# Exploring a minibinder's interface with an Oryzomicrobium alpha/beta hydrolase

The target is an alpha/beta hydrolase from Oryzomicrobium, possibly one domain of the full protein: MDVVFDRHVPESGQGADTLVVLLPGAYGTPADFIREGFVAAVRQRSLALDVALADAHLGLYGDGSVFAQIHDGLIQPARQRGYRTIWLAGISLGGLASLTYASRHQGNGAPDGVMVLAPYLGNRAITGAIAAAGGLANWTPPALTPADVGYEECQAWSWLRTRQSMATPLPVHLGYGDADRFIAGQRLMAGVLPADDVVTLPGGHDWPTWRTLWHAMLDRFDLTAPPHNAAPCLDTPRP

The starting design is a 70-residue minibinder with three helices: DEDEENKILKEQIKFAKRMLKKLMEQDNDEETKIKRAHIIKLLFYLFDMRGDDDDDELEEELEEWVEALR

Here is the predicted structure of the unmutated complex.
Amino acid sequence: MDVVFDRHVPESGQGADTLVVLLPGAYGTPADFIREGFVAAVRQRSLALDVALADAHLGLYGDGSVFAQIHDGLIQPARQRGYRTIWLAGISLGGLASLTYASRHQGNGAPDGVMVLAPYLGNRAITGAIAAAGGLANWTPPALTPADVGYEECQAWSWLRTRQSMATPLPVHLGYGDADRFIAGQRLMAGVLPADDVVTLPGGHDWPTWRTLWHAMLDRFDLTAPPHNAAPCLDTPRP
Amino acid sequence: DEDEENKILKEQIKFAKRMLKKLMEQDNDEETKIKRAHIIKLLFYLFDMRGDDDDDELEEELEEWVEALR
């Protein structure tokens, strides 16, 4: 998996302790994030963080290697370089990948937070079942194996459900447009997050809306601060 | 550009369908089942990314493949 880095270069010459990994949607590339001003938005704010733009293309989803590529190609190397704080920030399919990855990893292999913009949260059968249960708190995950369609989506949803019972859950921030084609799942996810961790604004499933979401989320959430918890809670097993 | 995005989307769906058809012809071992599930997940995503829901043939074919994996 190819990665494009944009490093924060302060006057002192010391690098940032925080890395934000941007994961694209269906046809997004590192160049698309640059063209759409996602890197410029960070630099305009003089944020003390580095940006990693992941070329997590559809082929990596298709062969099932995307999560190993995130782990081995991004998170582990970033920890070895000395980043103390690592955020996954995913759009659409990259949002689902960010949540699924977080559901599978603990300790140094885990991110310190997840930020999702207009996430795709599984097919209509999955989101419909959660809605039919009356929301995520009332939903029982099906007994799936890796060979079953929906396995990874249900891991992400099960993890989101379990977070509600943790004393200090890993930070999760959600942004979406009010006309997004995936809004049904996004509203279900928003229902299990604190209202302050959710940004909603006018727009659909498109780069202009995602750009506005990114600016709003960078203004609301301090990605360079320590995570919401002073220490990770590891006494609650992940699903 | 939505028109360019739609062309790329249609090409990706076509490619993923060809990959799935080849996997459906292979032995039904656990590794092959997992690969099929990854492609079907991708097809559901790509299908839902379309702005037009009128492609009943694609939706029916995809549902048939999901059922074949159960």

The site on the target mixes nonpolar side chains, including Tyr27, Leu58, Val149 and Phe182, with charged ones such as Arg124 and Glu152. The binder's second helix covers most of it, placing Tyr45 beside target Ser92 and forming salt bridges from Lys41 to target Glu152 and from Asp48 to target Arg124. The first helix rests against target Tyr27 and Leu58, while the third reaches target Arg124.

All structures and binding outcomes here are computed predictions, not measurements. Each trial makes substitutions in the current lead, the best design so far, and is compared with it.

## Trial 1: Lys33Leu, Phe44Leu and Gly51Asp

With Lys33Leu, Phe44Leu and Gly51Asp, the design ranks lower than the start. On the second helix, Phe44 lies against target Asn123 and Val149, whereas the smaller leucine keeps only Val149. Leu33 only grazes target Ala147, where lysine packs, and loop position 51 stays at the fringe of target Arg181.

Binder Tyr45 also loses its hydrogen bond to the backbone of target Ala26. Looser packing along the helix may be the cause, though no substitution can be singled out.

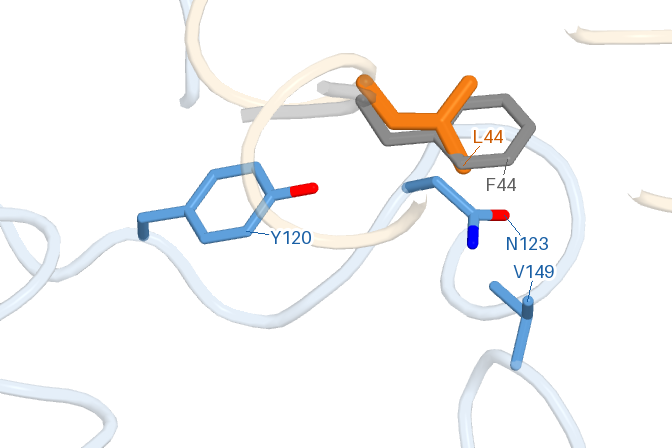
Phe44Leu near target Tyr120, Asn123 and Val149, with the old side chain in gray, the new one in orange and target residues in blue. Each close-up shows one of several predicted models, with close polar atoms joined by dashes; only those that persist from model to model count as bonds in the text.

## Trial 2: Ile8Leu and Ile34Leu

Ile8Leu and Ile34Leu together give a poorer predicted binder. Both move a side-chain branch without changing size. On the first helix, Leu8 largely loses isoleucine's contact with target Tyr27. On the second, Leu34 still meets target Pro146 and Ala147, but nearby binder Ala37 comes away from target Val149. Shape seems to matter even when hydrophobicity is preserved.

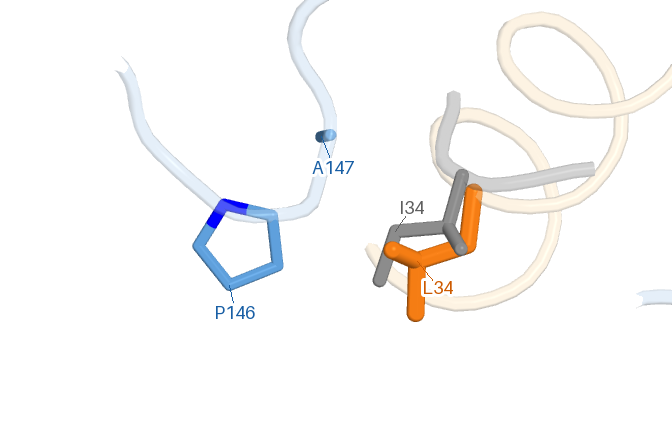
Ile34Leu beside target Pro146 and Ala147.

## Trial 3: Lys33Arg, Ile39Leu and Asp48Ala

The combination of Lys33Arg, Ile39Leu and Asp48Ala, all on the second helix, scores far below the start. Ala48 touches target Tyr120 and Phe182 but cannot replace aspartate's salt bridge to Arg124. Arg33 makes only glancing contact with target Ala147, and Leu39 loses target Gly62.

Other packing contacts come and go across the interface. Removing a negative partner from the target's arginine is a plausible cost, although this trial does not isolate it.

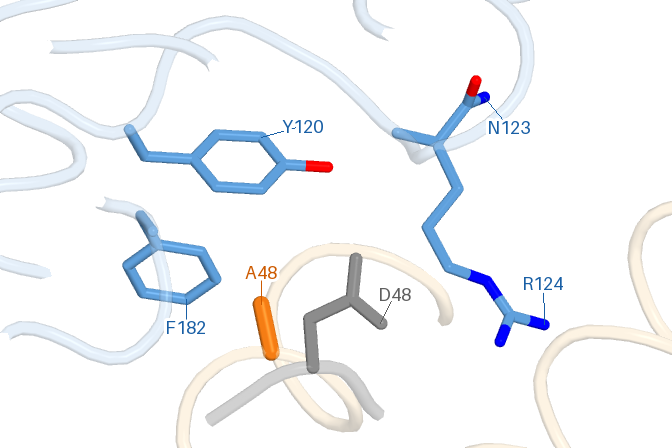
Asp48Ala among target Tyr120, Asn123, Arg124 and Phe182.

## Trial 4: Leu9Ala and Leu42Met

Pairing Leu9Ala with Leu42Met is predicted to be damaging. The short alanine on the first helix scarcely reaches target Tyr27, while Met42 on the second retains leucine's contact with target Leu58.

Binder Gln12 loses target Leu58, and gains elsewhere, including binder Leu46 against target Tyr27, apparently do not compensate. The starting design remains the current lead.

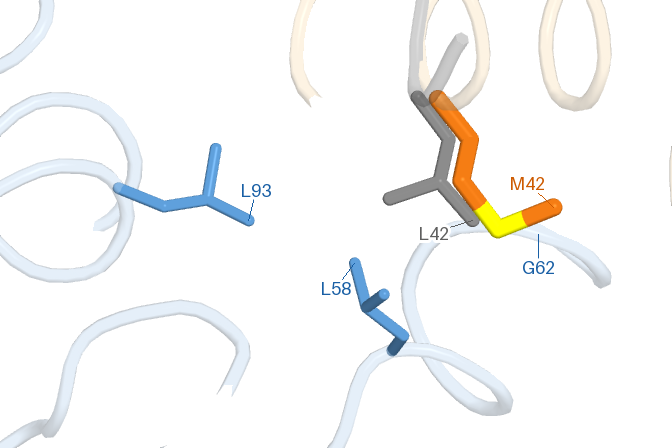
Leu42Met with target Leu58, Gly62 and Leu93.

## Trial 5: Ile8Tyr and His38Tyr

Ile8Tyr and His38Tyr leave the ranking about the same. Both larger side chains reach further: Tyr8 adds target Leu58 to its Tyr27 contact, and Tyr38, on the second helix, adds target Asp63 to Gly64. However, binder Leu9 loses target Tyr27 and binder Ala37 loses target Ala147. The gains and losses may cancel, and the pair is not kept.

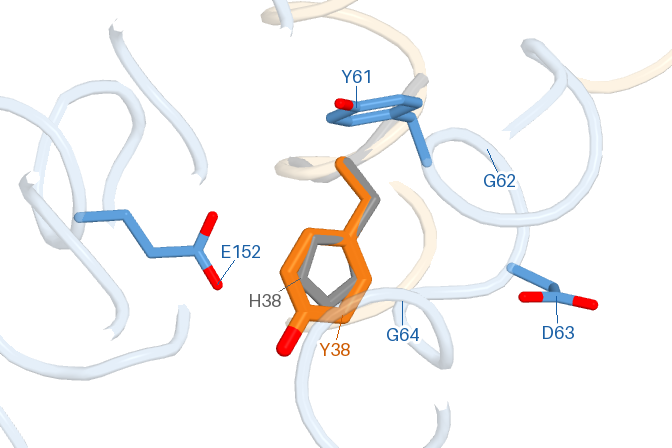
His38Tyr beside target Tyr61, Gly62, Asp63, Gly64 and Glu152.

## Trial 6: Ile8Leu and Asp48Glu

Ile8Leu with Asp48Glu is predicted to be tolerated, ranking about level with the current lead without replacing it. Glutamate is longer than aspartate but keeps the negative charge, the salt bridge to target Arg124 and the contact with target Phe182.

Leu8 has no lasting contact with the target, so isoleucine's packing on target Tyr27 appears dispensable here. This hints that Ile34Leu contributes to the decline in trial 2, unless Glu48 is masking a cost.

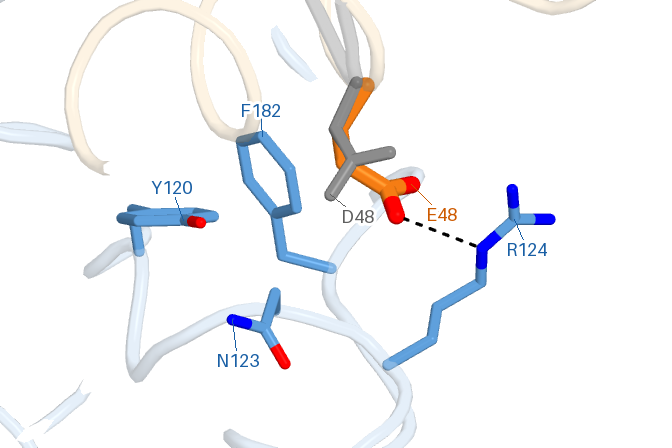
Asp48Glu with target Tyr120, Asn123, Arg124 and Phe182.

## Trial 7: His38Arg, Met49Leu and Glu59Tyr

The design carrying His38Arg, Met49Leu and Glu59Tyr ranks higher and becomes the current lead. Arg38 extends histidine's contact with target Gly64 to Asp63, where a positive charge may be welcome, although no salt bridge is modelled. Further along the second helix, Leu49 gives up target His205 but keeps target Phe182 and the backbone hydrogen bond to Arg181.

On the third helix, Tyr59 trades glutamate's salt bridge with target Arg124 for packing against that residue and a hydrogen bond to its backbone. Binder Asp56 now supplies a salt bridge instead. This fuller engagement of Arg124 could explain the gain, but the credit belongs to the substitutions as a set.

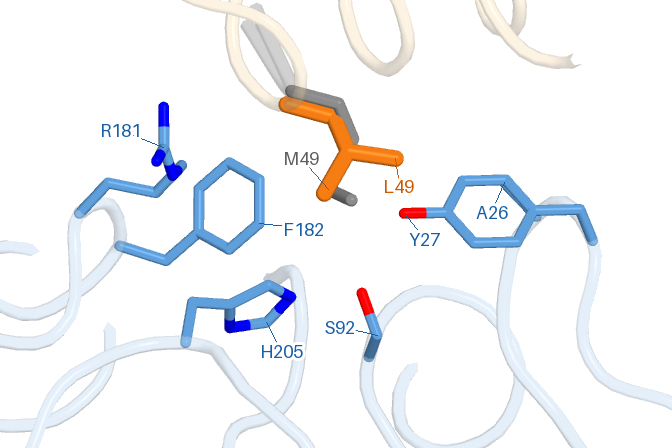
Met49Leu near target Ala26, Arg181, Phe182 and His205.

## Trial 8: Asn28Ala and Lys35Arg

Adding Asn28Ala and Lys35Arg makes no appreciable difference to the ranking. Binder position 28 lies in a loop and position 35 on the second helix, and neither engages the target consistently before or after. That fits the neutral outcome, and the current lead stays.

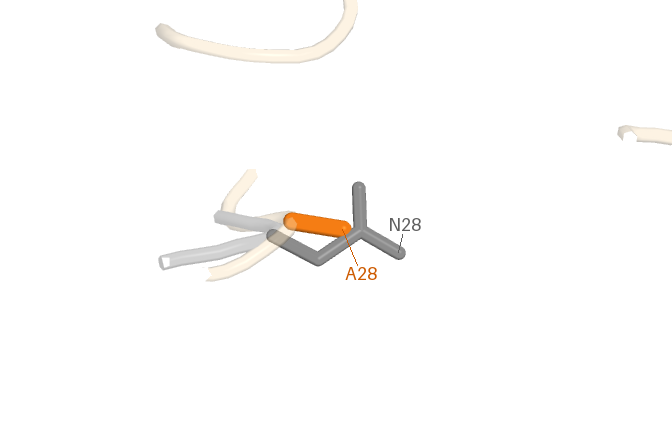
Asn28Ala, with no target residue close enough to be drawn.

## Trial 9: Ala16Arg and Leu58Asn

Ala16Arg and Leu58Asn are predicted to be advantageous together, and both are carried forward. Alanine at position 16 on the first helix makes no stable contact, whereas arginine reaches target Leu58. Its long hydrocarbon stem can suit such a nonpolar neighbor.

The binder's own position 58, on the third helix, stays off the target as either leucine or asparagine. Binder Arg50 loses a backbone hydrogen bond to target Arg181. The added reach of Arg16 is the most visible explanation, but an indirect effect of Asn58 remains possible.

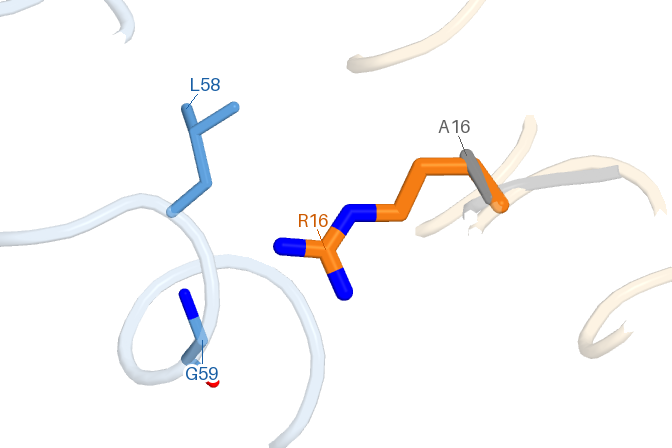
Ala16Arg beside target Leu58 and Gly59.

## Trial 10: Gln12Phe and Arg38Asn

With Gln12Phe and Arg38Asn, the design scores below the current lead. Phe12 rests on target Leu58 as glutamine does. The shorter, neutral Asn38 meets target Gly62 in place of Asp63 and Gly64, and binder Glu5 stops packing against target Tyr27. Either loss could matter, and the return of binder Arg50's hydrogen bond to target Arg181 does not rescue the design.

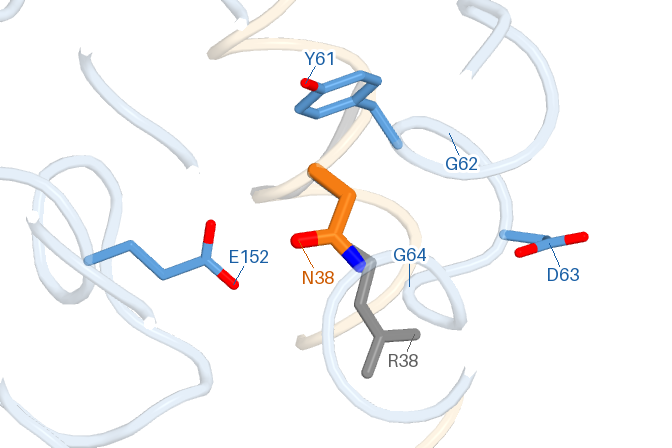
Arg38Asn near target Gly62, Asp63 and Gly64.

## Trial 11: Ile40Val and Lys41Met

Ile40Val and Lys41Met, neighbors on the second helix, produce a design that ranks worse. Valine still touches target Val149, though with a smaller nonpolar surface. Methionine loses lysine's salt bridge to target Glu152 and only brushes that residue, Glu153, Leu93 and Tyr120. Binder Glu5 again loses its packing on target Tyr27. The missing charge is conspicuous, but this pair cannot separate its effect from that of shrinking position 40.

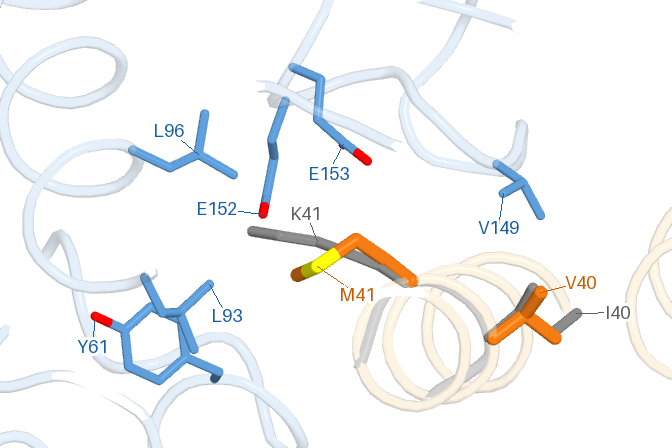
Lys41Met and Ile40Val with target Leu93, Val149, Glu152 and Glu153.

## Trial 12: Gln12Leu and Lys35Arg

Gln12Leu plus Lys35Arg ranks on a par with the current lead and is not adopted. Leu12 keeps target Leu58 and adds Tyr27, both reasonable partners for a nonpolar side chain. Arg35 remains outside the interface, and binder Lys33 loses target Ala147. The extra hydrophobic contact brings no net predicted benefit.

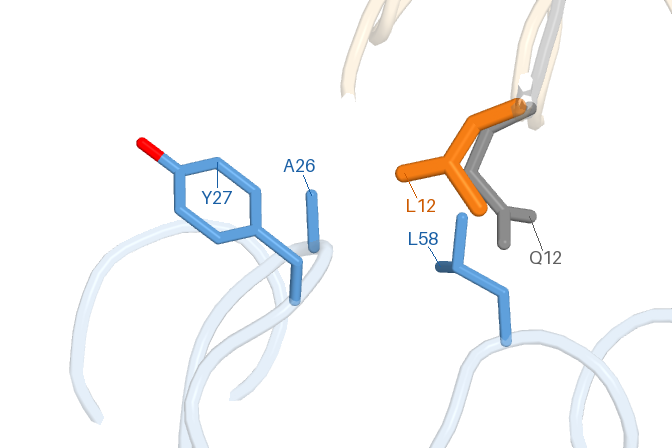
Gln12Leu beside target Ala26, Tyr27 and Leu58.

## Trial 13: Lys35Arg and Lys41Met

Combining Lys35Arg with Lys41Met is predicted to be tolerated, and the current lead is unchanged. Met41 again gives up the salt bridge to target Glu152 and only skims its surroundings, while Arg35 has no regular target partner. Binder Ala37 gains target Ala147, and binder Arg38 gains target Gly62.

The salt bridge therefore looks dispensable in this setting. By inference, the decline in trial 11 owes more to Ile40Val, or to that particular pairing, than to Lys41Met alone.

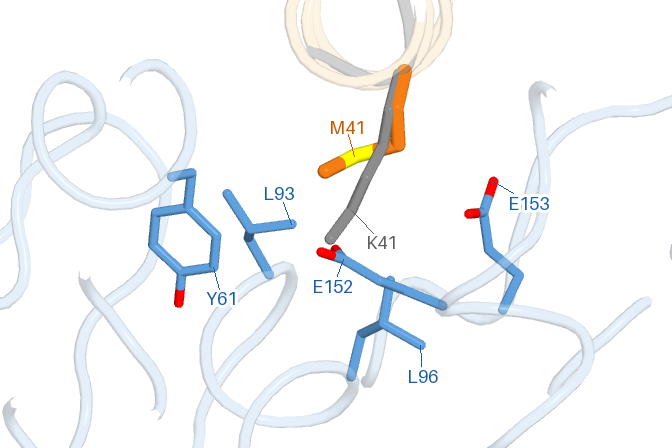
Lys41Met among target Tyr61, Leu93, Leu96, Glu152 and Glu153.

## Trial 14: Gln12Phe and Asp48Met

Gln12Phe and Asp48Met make a far poorer predicted binder. Met48 lies against target Tyr120 and Phe182 and keeps the backbone hydrogen bond to Arg181, but the salt bridge to Arg124 is gone. The first helix also loses contact: Phe12 leaves target Leu58, and binder Glu5 and Ile8 no longer pack against target Tyr27.

As in trial 3, a steep fall accompanies an uncharged residue at position 48. Both trials include other substitutions, but alongside the tolerated glutamate they suggest that this charge matters.

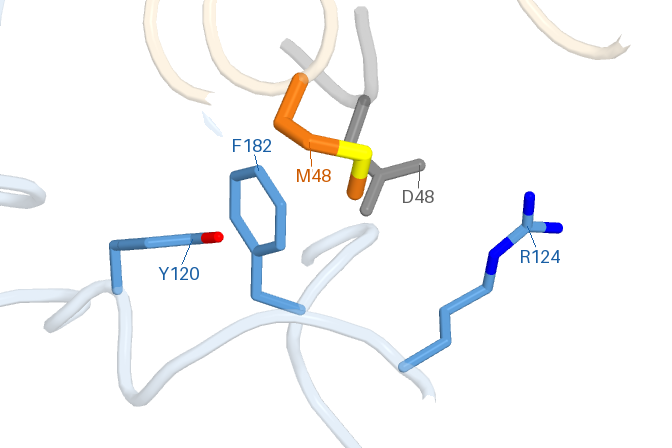
Asp48Met with target Tyr120, Arg124 and Phe182.

## Trial 15: Arg38Trp and Tyr45Phe

The design with Arg38Trp and Tyr45Phe ranks lower. Phe45 preserves the ring's packing against target Ala26, Leu93, Tyr120 and Phe182. Lacking the hydroxyl, it loses the hydrogen bonds to target Ser92 and the Ala26 backbone.

Trp38 spreads over target Tyr61, Gly62, Gly64, Phe67 and Glu152 but leaves Asp63, while binder Lys41 gains a salt bridge to target Glu153. These additions seem not to offset the loss of the hydroxyl, the arginine or both.

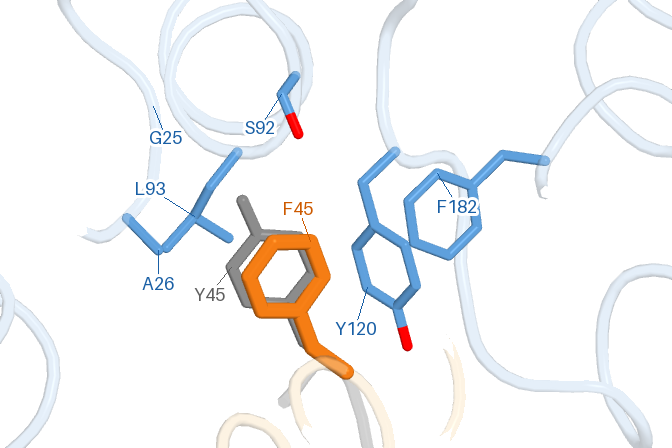
Tyr45Phe near target Ala26, Ser92, Leu93, Tyr120 and Phe182.

## Trial 16: Glu30Asp, Arg38Leu and Arg50Ser

Together, Glu30Asp, Arg38Leu and Arg50Ser are predicted to be damaging. On the second helix, Asp30 loses glutamate's faint contact with target Thr145 and Ala147, while position 50 stays marginal to target Arg181. Leu38 meets target Gly62 instead of Asp63 and Gly64, echoing asparagine in trial 10. That repetition points toward position 38 without proving it responsible.

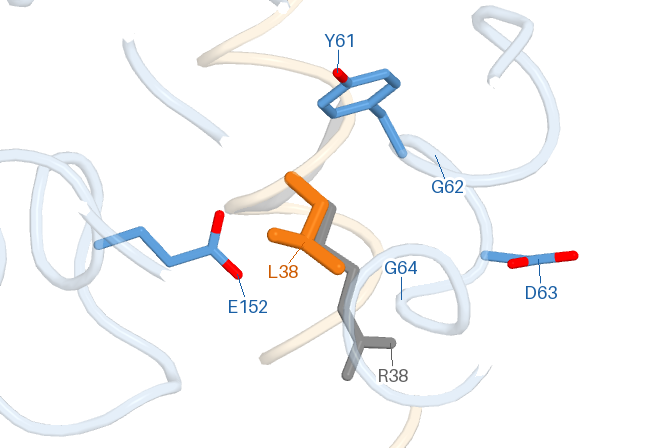
Arg38Leu beside target Gly62, Asp63 and Gly64.

## The final design

The best design comes from trial 9 and carries Ala16Arg, His38Arg, Met49Leu, Leu58Asn and Glu59Tyr. It ranks far above the start, and its interface is predicted with confidence.

Its sequence is: DEDEENKILKEQIKFRKRMLKKLMEQDNDEETKIKRARIIKLLFYLFDLRGDDDDDENYEELEEWVEALR

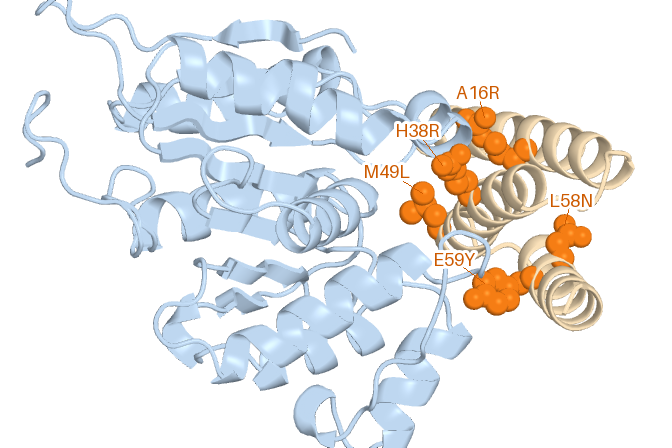
The final complex, with the target in pale blue, the binder in pale orange and side chains that differ from the start as orange spheres.

## What this target wants from a binder

The predictions favor an interface carried by the second helix, most clearly with an acidic side chain at binder position 48 facing target Arg124. Aspartate or glutamate serves, while designs with alanine or methionine rank far worse. The best design surrounds that arginine further with binder Asp56 and Tyr59, though Tyr59 is tested only alongside Arg38 and Leu49.

At binder position 38, the predictions lean toward arginine reaching target Asp63 and Gly64. Designs replacing it with asparagine, leucine or tryptophan all rank lower, each with other substitutions present. They also favor keeping Tyr45, which combines aromatic packing with hydrogen bonds to target Ser92 and Ala26, and adding Arg16 against target Leu58, together with binder Asn58.

Binder Ile34, Ile40 and Phe44 supply nonpolar packing against target Pro146, Ala147 and Val149, and the results caution against shrinking or reshaping them. Binder positions 8, 12, 28, 35 and 41 accept some substitutions without a predicted gain. Above all, the predictions argue against trading the charge at position 48 for more hydrophobic contact.